Scientist: The target is a nucleoside-triphosphatase from Algoriphagus: MGTDKSLRVVILTGEKRAGKTTWLQKHKSDSAGFLSPFILEKRNFLLIPNQIAIPMEELGGSLKVGKYSFSNQSFERVESHVRNQFDEPELIFDEIGPLEFKGEGFAELLRYTLQNYSGKLVIVLRSGIVEEAIETFQLDRFPLTVIDFEQLKNSDETDLNF

The starting nanobody, numbered sequentially, is: QVQLVESGGGLVQAGGSLRLSCVVSGSTIRGNEMGWYRQAPGKQRELVAAIIPGDIAVYVDSVKGRFTISKDNAKKTVYLQMNSLKPEDTADYFCNLRLKDRGGERVWGQGTQVTVSS

Folding the sequences together gives this model.
């Protein structure tokens, strides 16, 4: 991946719970963007490289796997962070999903980034939604690479085409 | 049986410092997630700082730059260095350990009180 200033899109895809976020924490913590790790009790946004955790709020004392919601302030905090990182060579959005296909969550941030960012944009997606994401955000209008996480995690190379 | 014992709390003036310790018995801490939570009267328990996979320290916004989490694997101890303390930091502070080899079982300490006076 070059030092070229034109936008390139990388999709990192894999099964739910395949360890993508854990891998990114270990190998890409010095990059820019955000991750969505489970930290002790609940899912968080993790702002990188700053390592600022934003815990998800639980709805109605409910707790389960998968569907916490963030407050508007939490999304705004992540968006403010990312918008200040457009001079970085790589941005990581971990994770984009069905909420964004409805125009919610980070959909506006993603569209803004696609219009204004000139580096390498890494978008983390579950394997079942890659084609829908490409269609919804028209990602194939850019140089686009799809990386299967199973192949990445079995590689000894940490600075590959990624 | 895994047990966590916090110490180091107390009364301190605003602007001051405290160092909390959490000693773990019955397990290693190497490779496990550990963290500090706090709970002020009438509030929900909230994350303060954690060491996550890759031995990466993470912090919530309100303490970033003032607090430092660290650990000593040989002593089975996790620390929270708290500088530039504010009255808003007044709370019970709890250590938490998530045991990777027990399906992510979580163990809590009894807590240690920190009171920051103005």
């Amino acid at each position: 991946m070059g030092t070229d200033k034109s936008l390139r899109v990388v999709i990192l895809t894999g099964e739910k719970r395949a360890g993508k976020t854990t891998w990114l924490q270990k190998h890409k913590s010095d990059s820019a963007g955000f991750l969505s790790p489970f930290i002790l009790e609940k899912r968080n946004f993790l702002l990188i490289p700053n390592q600022i955790a934003i815990p998800m709020e639980e709805l109605g004392g409910s707790l389960k796997v998968g569907k916490y919601s963030f407050s508007n302030q939490s999304f705004e905090r992540v968006e403010s962070h990312v918008r200040n990182q457009f001079d970085e060579p790589e941005l990581i959005f971990d994770e984009i999903g069905p909420l964004e296909f409805k125009g919610e969550g980070f959909a506006e941030l993603l569209r803004y980034t696609l219009q204004n960012y000139s580096g390498k944009l890494v978008i983390v997606l579950r394997s079942g939604i890659v084609e829908e994401a490409i269609e919804t955000f028209q990602l194939d209008r850019f140089p686009l690479t799809v990386i299967d996480f199973e192949q990445l995690k079995n590689s000894d190379e940490t600075d590959l085409n990624f | 049986q895994v047990q966590l014992v916090e110490s180091g709390g107390g009364l301190v003036q605003a602007g001051g410092s405290l160092r909390l310790s959490c000693v773990v018995s019955g397990s290693t801490i190497r490779g496990n997630e550990m963290g500090w939570y706090r709970q002020a009267p009438g509030k929900q328990r909230e994350l303060v700082a954690a060491i996550i996979p890759g031995d990466i320290a993470v912090y919530v916004d309100s303490v970033k730059g003032r607090f430092t989490i660290s650990k000593d694997n040989a002593k089975k101890t996790v620390y929270l260095q708290m500088n530039s303390l504010k009255p808003e930091d007044t709370a019970d502070y709890f250590c938490n350990l998530r045991l990777k080899d027990r399906g992510g079982e979580r163990v809590w300490g009894q807590g240690t009180q920190v009171t920051v006076s103005s």

Colleague: All structures and outcomes here are computed predictions rather than measurements.

Scientist: Is binding preserved, improved, or reduced following I56P?

Colleague: Greatly reduced, in the prediction. I56, in the binder's CDR2, rests against target Q25 and Q51. With proline, no reliable binding arrangement emerges, perhaps because its ring restricts the backbone.

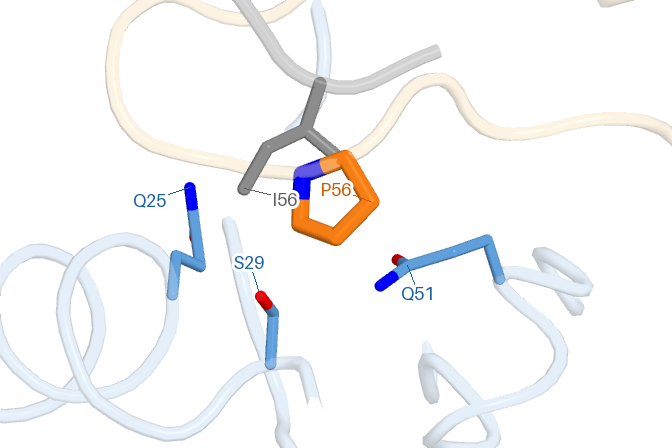
I56P overlaid on the earlier pose near target Q25, S29 and Q51, with the old side chain gray, the new orange and target residues blue. The close-ups each come from a single predicted structure, whose polar contacts are dashed; the text goes by what most predictions agree on, which may be fewer bonds.

Scientist: How would A50Y+I52S change the interaction?

Colleague: It would be expected to weaken it sharply. In CDR2, Y50 gains contacts with target Q25 and I39, but serine gives up isoleucine's packing against both. Binder E33 also loses its hydrogen bond to target L40. Neither mutation can be blamed alone.

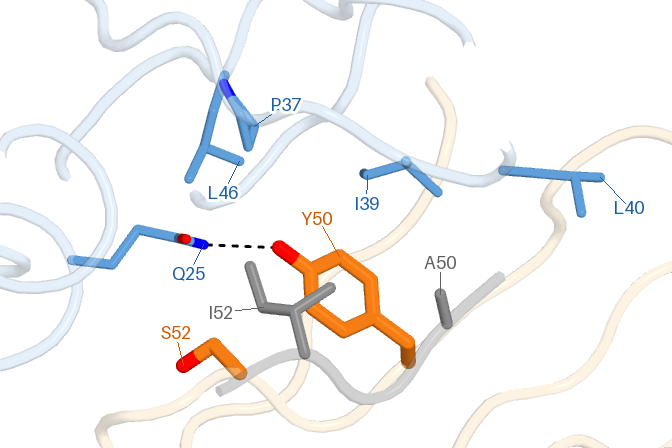
A50Y+I52S near target Q25, I39 and L40.

Scientist: What's I56Y+Y59V likely to do to binding?

Colleague: Likely diminish it greatly, by the prediction. Y56 reaches target S29 and L46, and V59 keeps CDR2's backbone bonds to target Q51 and A53. However, packing on target Q25 and a hydrogen bond to N50 disappear, suggesting that neighbouring binder residues shift.

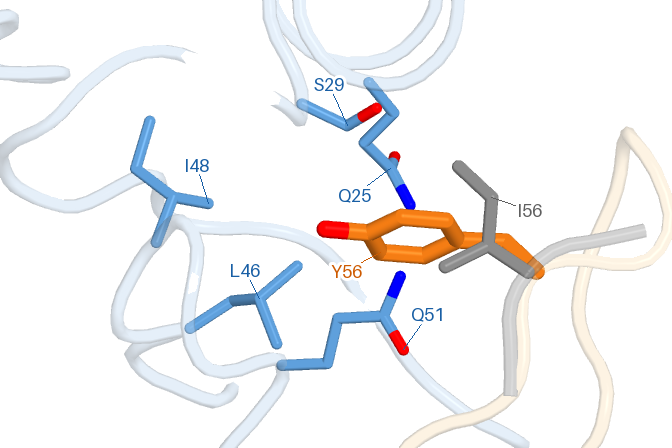
I56Y near target S29, L46 and Q51.

Scientist: Does I56L strengthen or weaken the complex?

Colleague: It strengthens the modelled complex and is carried forward. Leucine touches target S29 and Q51, while the backbones of binder P53 and A57 gain hydrogen bonds to target Q25 and Q51. Branching farther from the backbone may let the loop settle.

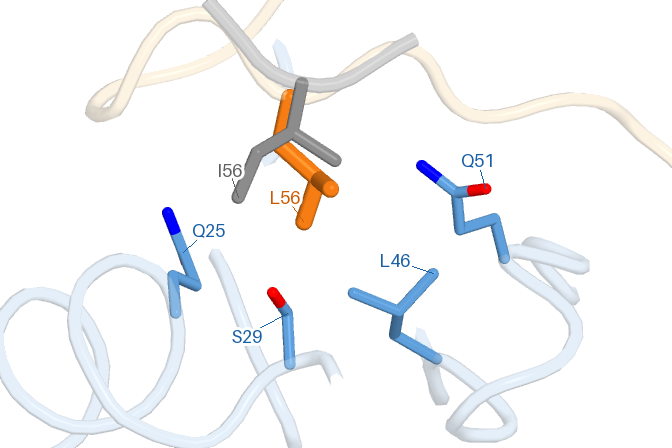
I56L near target Q25, S29 and Q51.

Scientist: Is adding A57P+Y59W likely to be harmful?

Colleague: No, it is predicted to be beneficial, giving the best design so far. Both positions keep their backbone bonds, and tryptophan adds packing against target Q51. Proline may also steady CDR2, but their contributions aren't separated.

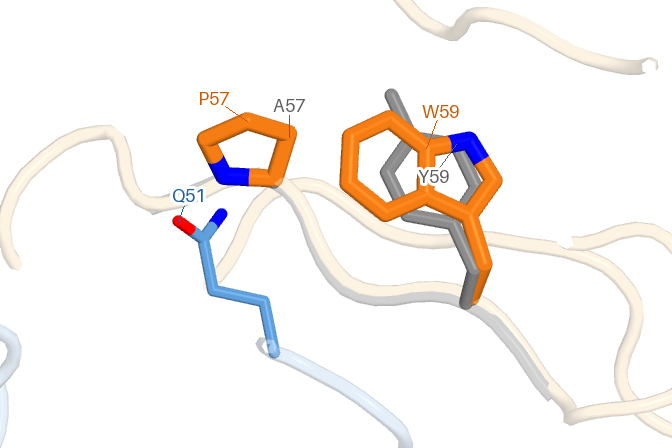
A57P+Y59W beside target Q51.

Scientist: Is V58Q an upgrade?

Colleague: No, a large predicted downgrade. Binder V58 nestles against target L46, Q51 and A53, and with glutamine the nanobody cannot be placed reliably. A longer, polar side chain probably suits this largely nonpolar patch poorly.

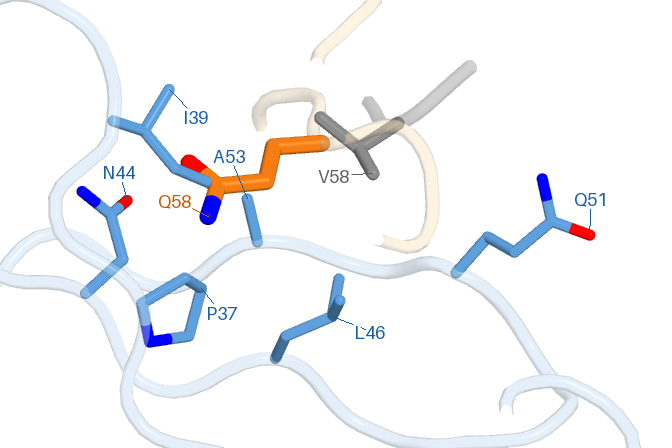
V58Q overlaid on the earlier pose near target L46, Q51 and A53.

Scientist: Is binding preserved, improved, or reduced following P53L+G54V+V58L?

Colleague: Predicted binding is much reduced. These CDR2 positions previously met target Q25, grazed K26 and covered the L46 patch; now the docking is uncertain. Added bulk or the loss of glycine's flexibility could be responsible.

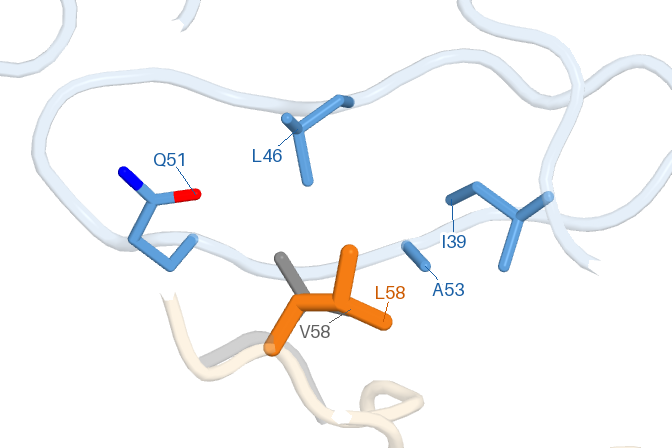
V58L near target L46, Q51 and A53.

Scientist: How would P53E change the interaction?

Colleague: It likely wouldn't change predicted binding, so proline stays. Glutamate keeps the backbone bond to target Q25 and adds contact with T22, without evident benefit.

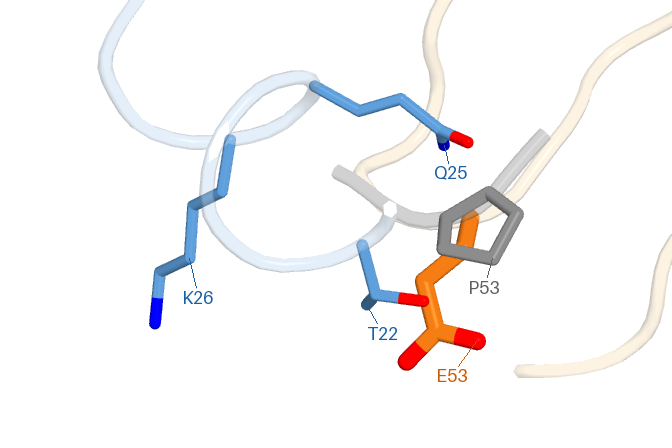
P53E near target T22, Q25 and K26.

Scientist: What's G35H+I52L likely to do?

Colleague: Cut predicted binding sharply. Histidine, in CDR1, only brushes target I39 and L40, while leucine keeps target I39 but loses Q25. Binder E33 also lets go of target L40, and binder K64 approaches the similarly charged target R77, which may add repulsion.

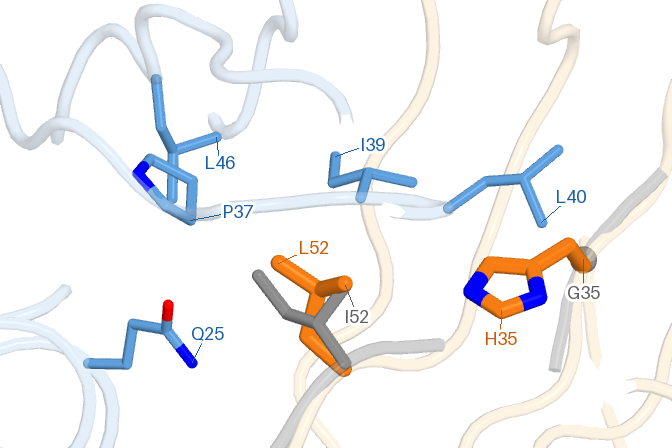
G35H+I52L near target Q25, I39 and L40.

Scientist: Does E33Q+W59Y+R106N strengthen or weaken the complex?

Colleague: It is computed to strengthen it, and all three mutations are kept. Q33, in CDR1, hydrogen-bonds to the backbone of target F38 as well as L40, plausibly because an amide can donate hydrogen bonds where a carboxylate cannot. In CDR3, N106 keeps its bond to target L40 but drops contact with E41. Binder A50, N96 and R98 gain contacts with target L40, while restoring Y59 gives up tryptophan's packing. The credit belongs to the set.

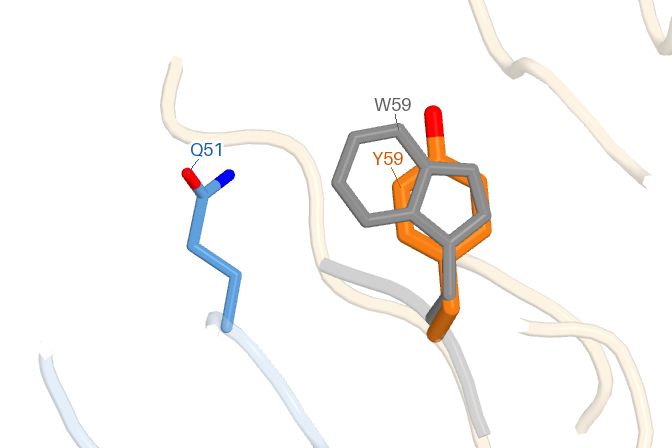
W59Y beside target Q51.

Scientist: Is P53R+Y59T likely to be harmful?

Colleague: Yes, it is expected to harm binding. T59 retains the backbone pairing, but R53 loses the bond to target Q25. Binder I52's packing on Q25 and P57's bond to target Q51 also vanish, suggesting a less settled CDR2.

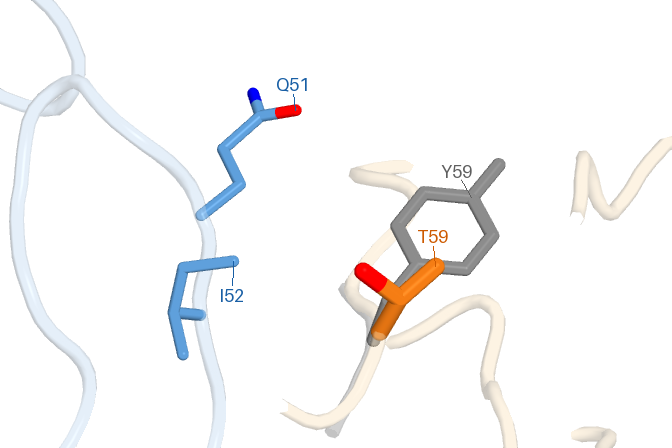
Y59T near target Q51 and I52.

Scientist: Is L56V an upgrade?

Colleague: No, a predicted downgrade. Valine still touches target Q51 but no longer reaches S29, and binder P57 loses its bond to Q51. Like the original isoleucine, valine branches next to the backbone, which may suit this loop less well.

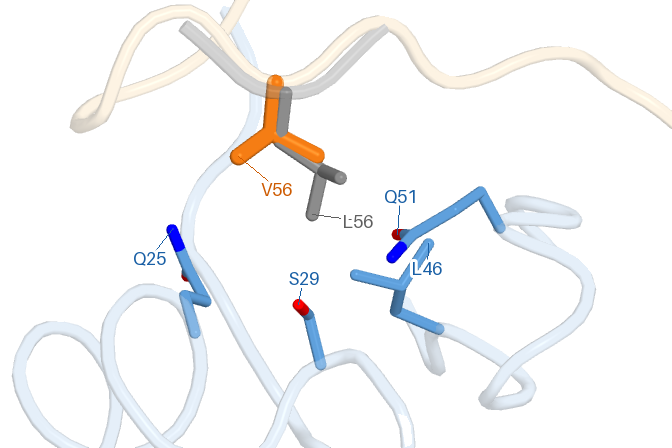
L56V near target S29 and Q51.

Scientist: Is binding preserved, improved, or reduced following N96D?

Colleague: Roughly preserved, as modelled, and N96 stays. This CDR3 position touches target L40 either way. Aspartate puts negative charge near target E41, and binder Y37 loses its hydrogen bond there. The contacts don't explain why this costs so little.

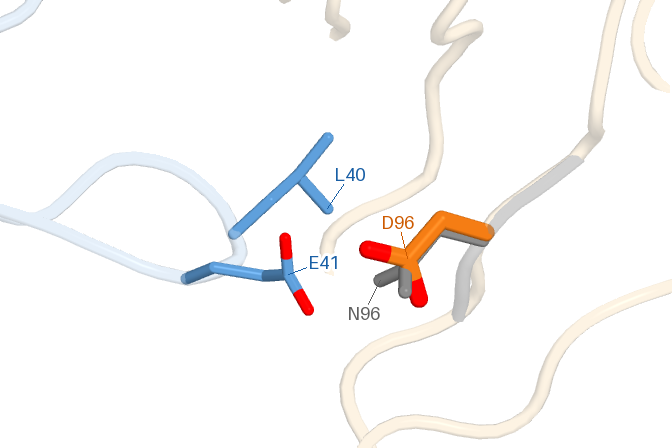
N96D near target L40 and E41.

Scientist: How would Q33W+R98V change the interaction?

Colleague: It would greatly weaken the predicted interaction. Tryptophan makes no stable contact and valine only grazes target L40, so both positions lose their hydrogen bonds to that loop. Binder Y37 also releases target E41. The loop probably needs well-placed polar partners.

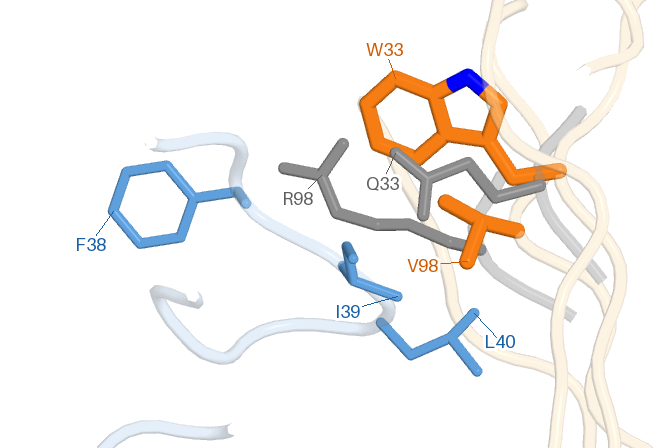
Q33W+R98V near target F38, I39 and L40.

Scientist: What's Y59D likely to do to binding?

Colleague: Diminish it greatly, according to the prediction. The backbone pairing with target Q51 and A53 survives, but binder L47, A50 and P53 lose contacts with target P55, L40 and Q25, respectively. Replacing a ring with a small charged group may disturb how the nanobody sits.

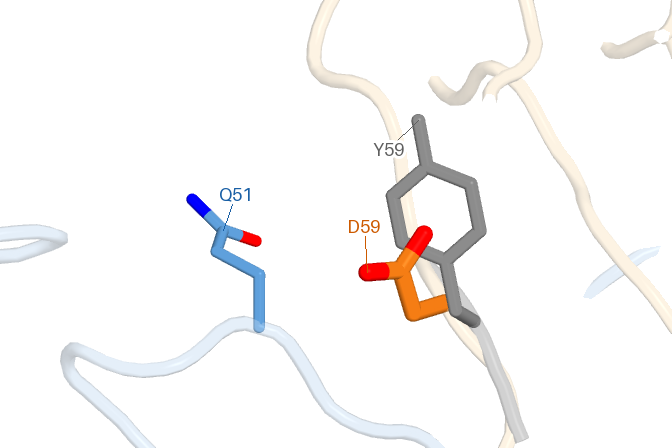
Y59D beside target Q51.

Scientist: Which design is best overall?

Colleague: The one carrying E33Q+I56L+A57P+R106N, predicted to bind far better than the start: QVQLVESGGGLVQAGGSLRLSCVVSGSTIRGNQMGWYRQAPGKQRELVAAIIPGDLPVYVDSVKGRFTISKDNAKKTVYLQMNSLKPEDTADYFCNLRLKDRGGENVWGQGTQVTVSS

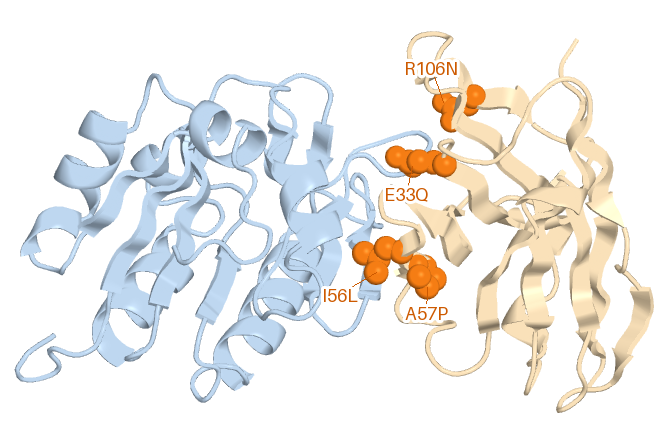
The final complex, with the target pale blue, the binder pale orange and side chains that differ from the start as orange spheres.

Scientist: What does this target want from a binder?

Colleague: The predictions favor a grip on two regions. Along target Q51 to A53, they favor backbone pairing through binder position 59, supported by leucine at 56, a compact nonpolar valine at 58 and, tentatively, proline at 57. An aromatic side chain at 59 seems preferred, since every nonaromatic replacement fares worse, though only aspartate appears alone. Nearby, framework D61 forms a salt bridge with target R77.

At the target's F38 to E41 loop, they favor side chains that hydrogen-bond to its backbone, namely binder Q33, Y37, R98 and N106, with packing around target L40. Binder I52 spans target Q25 and I39.

They disfavor proline or valine at binder position 56, glutamine at 58 and aspartate at 59. Replacing binder I52, or making 33 and 98 hydrophobic, also looks risky, although that evidence comes only from combined mutations.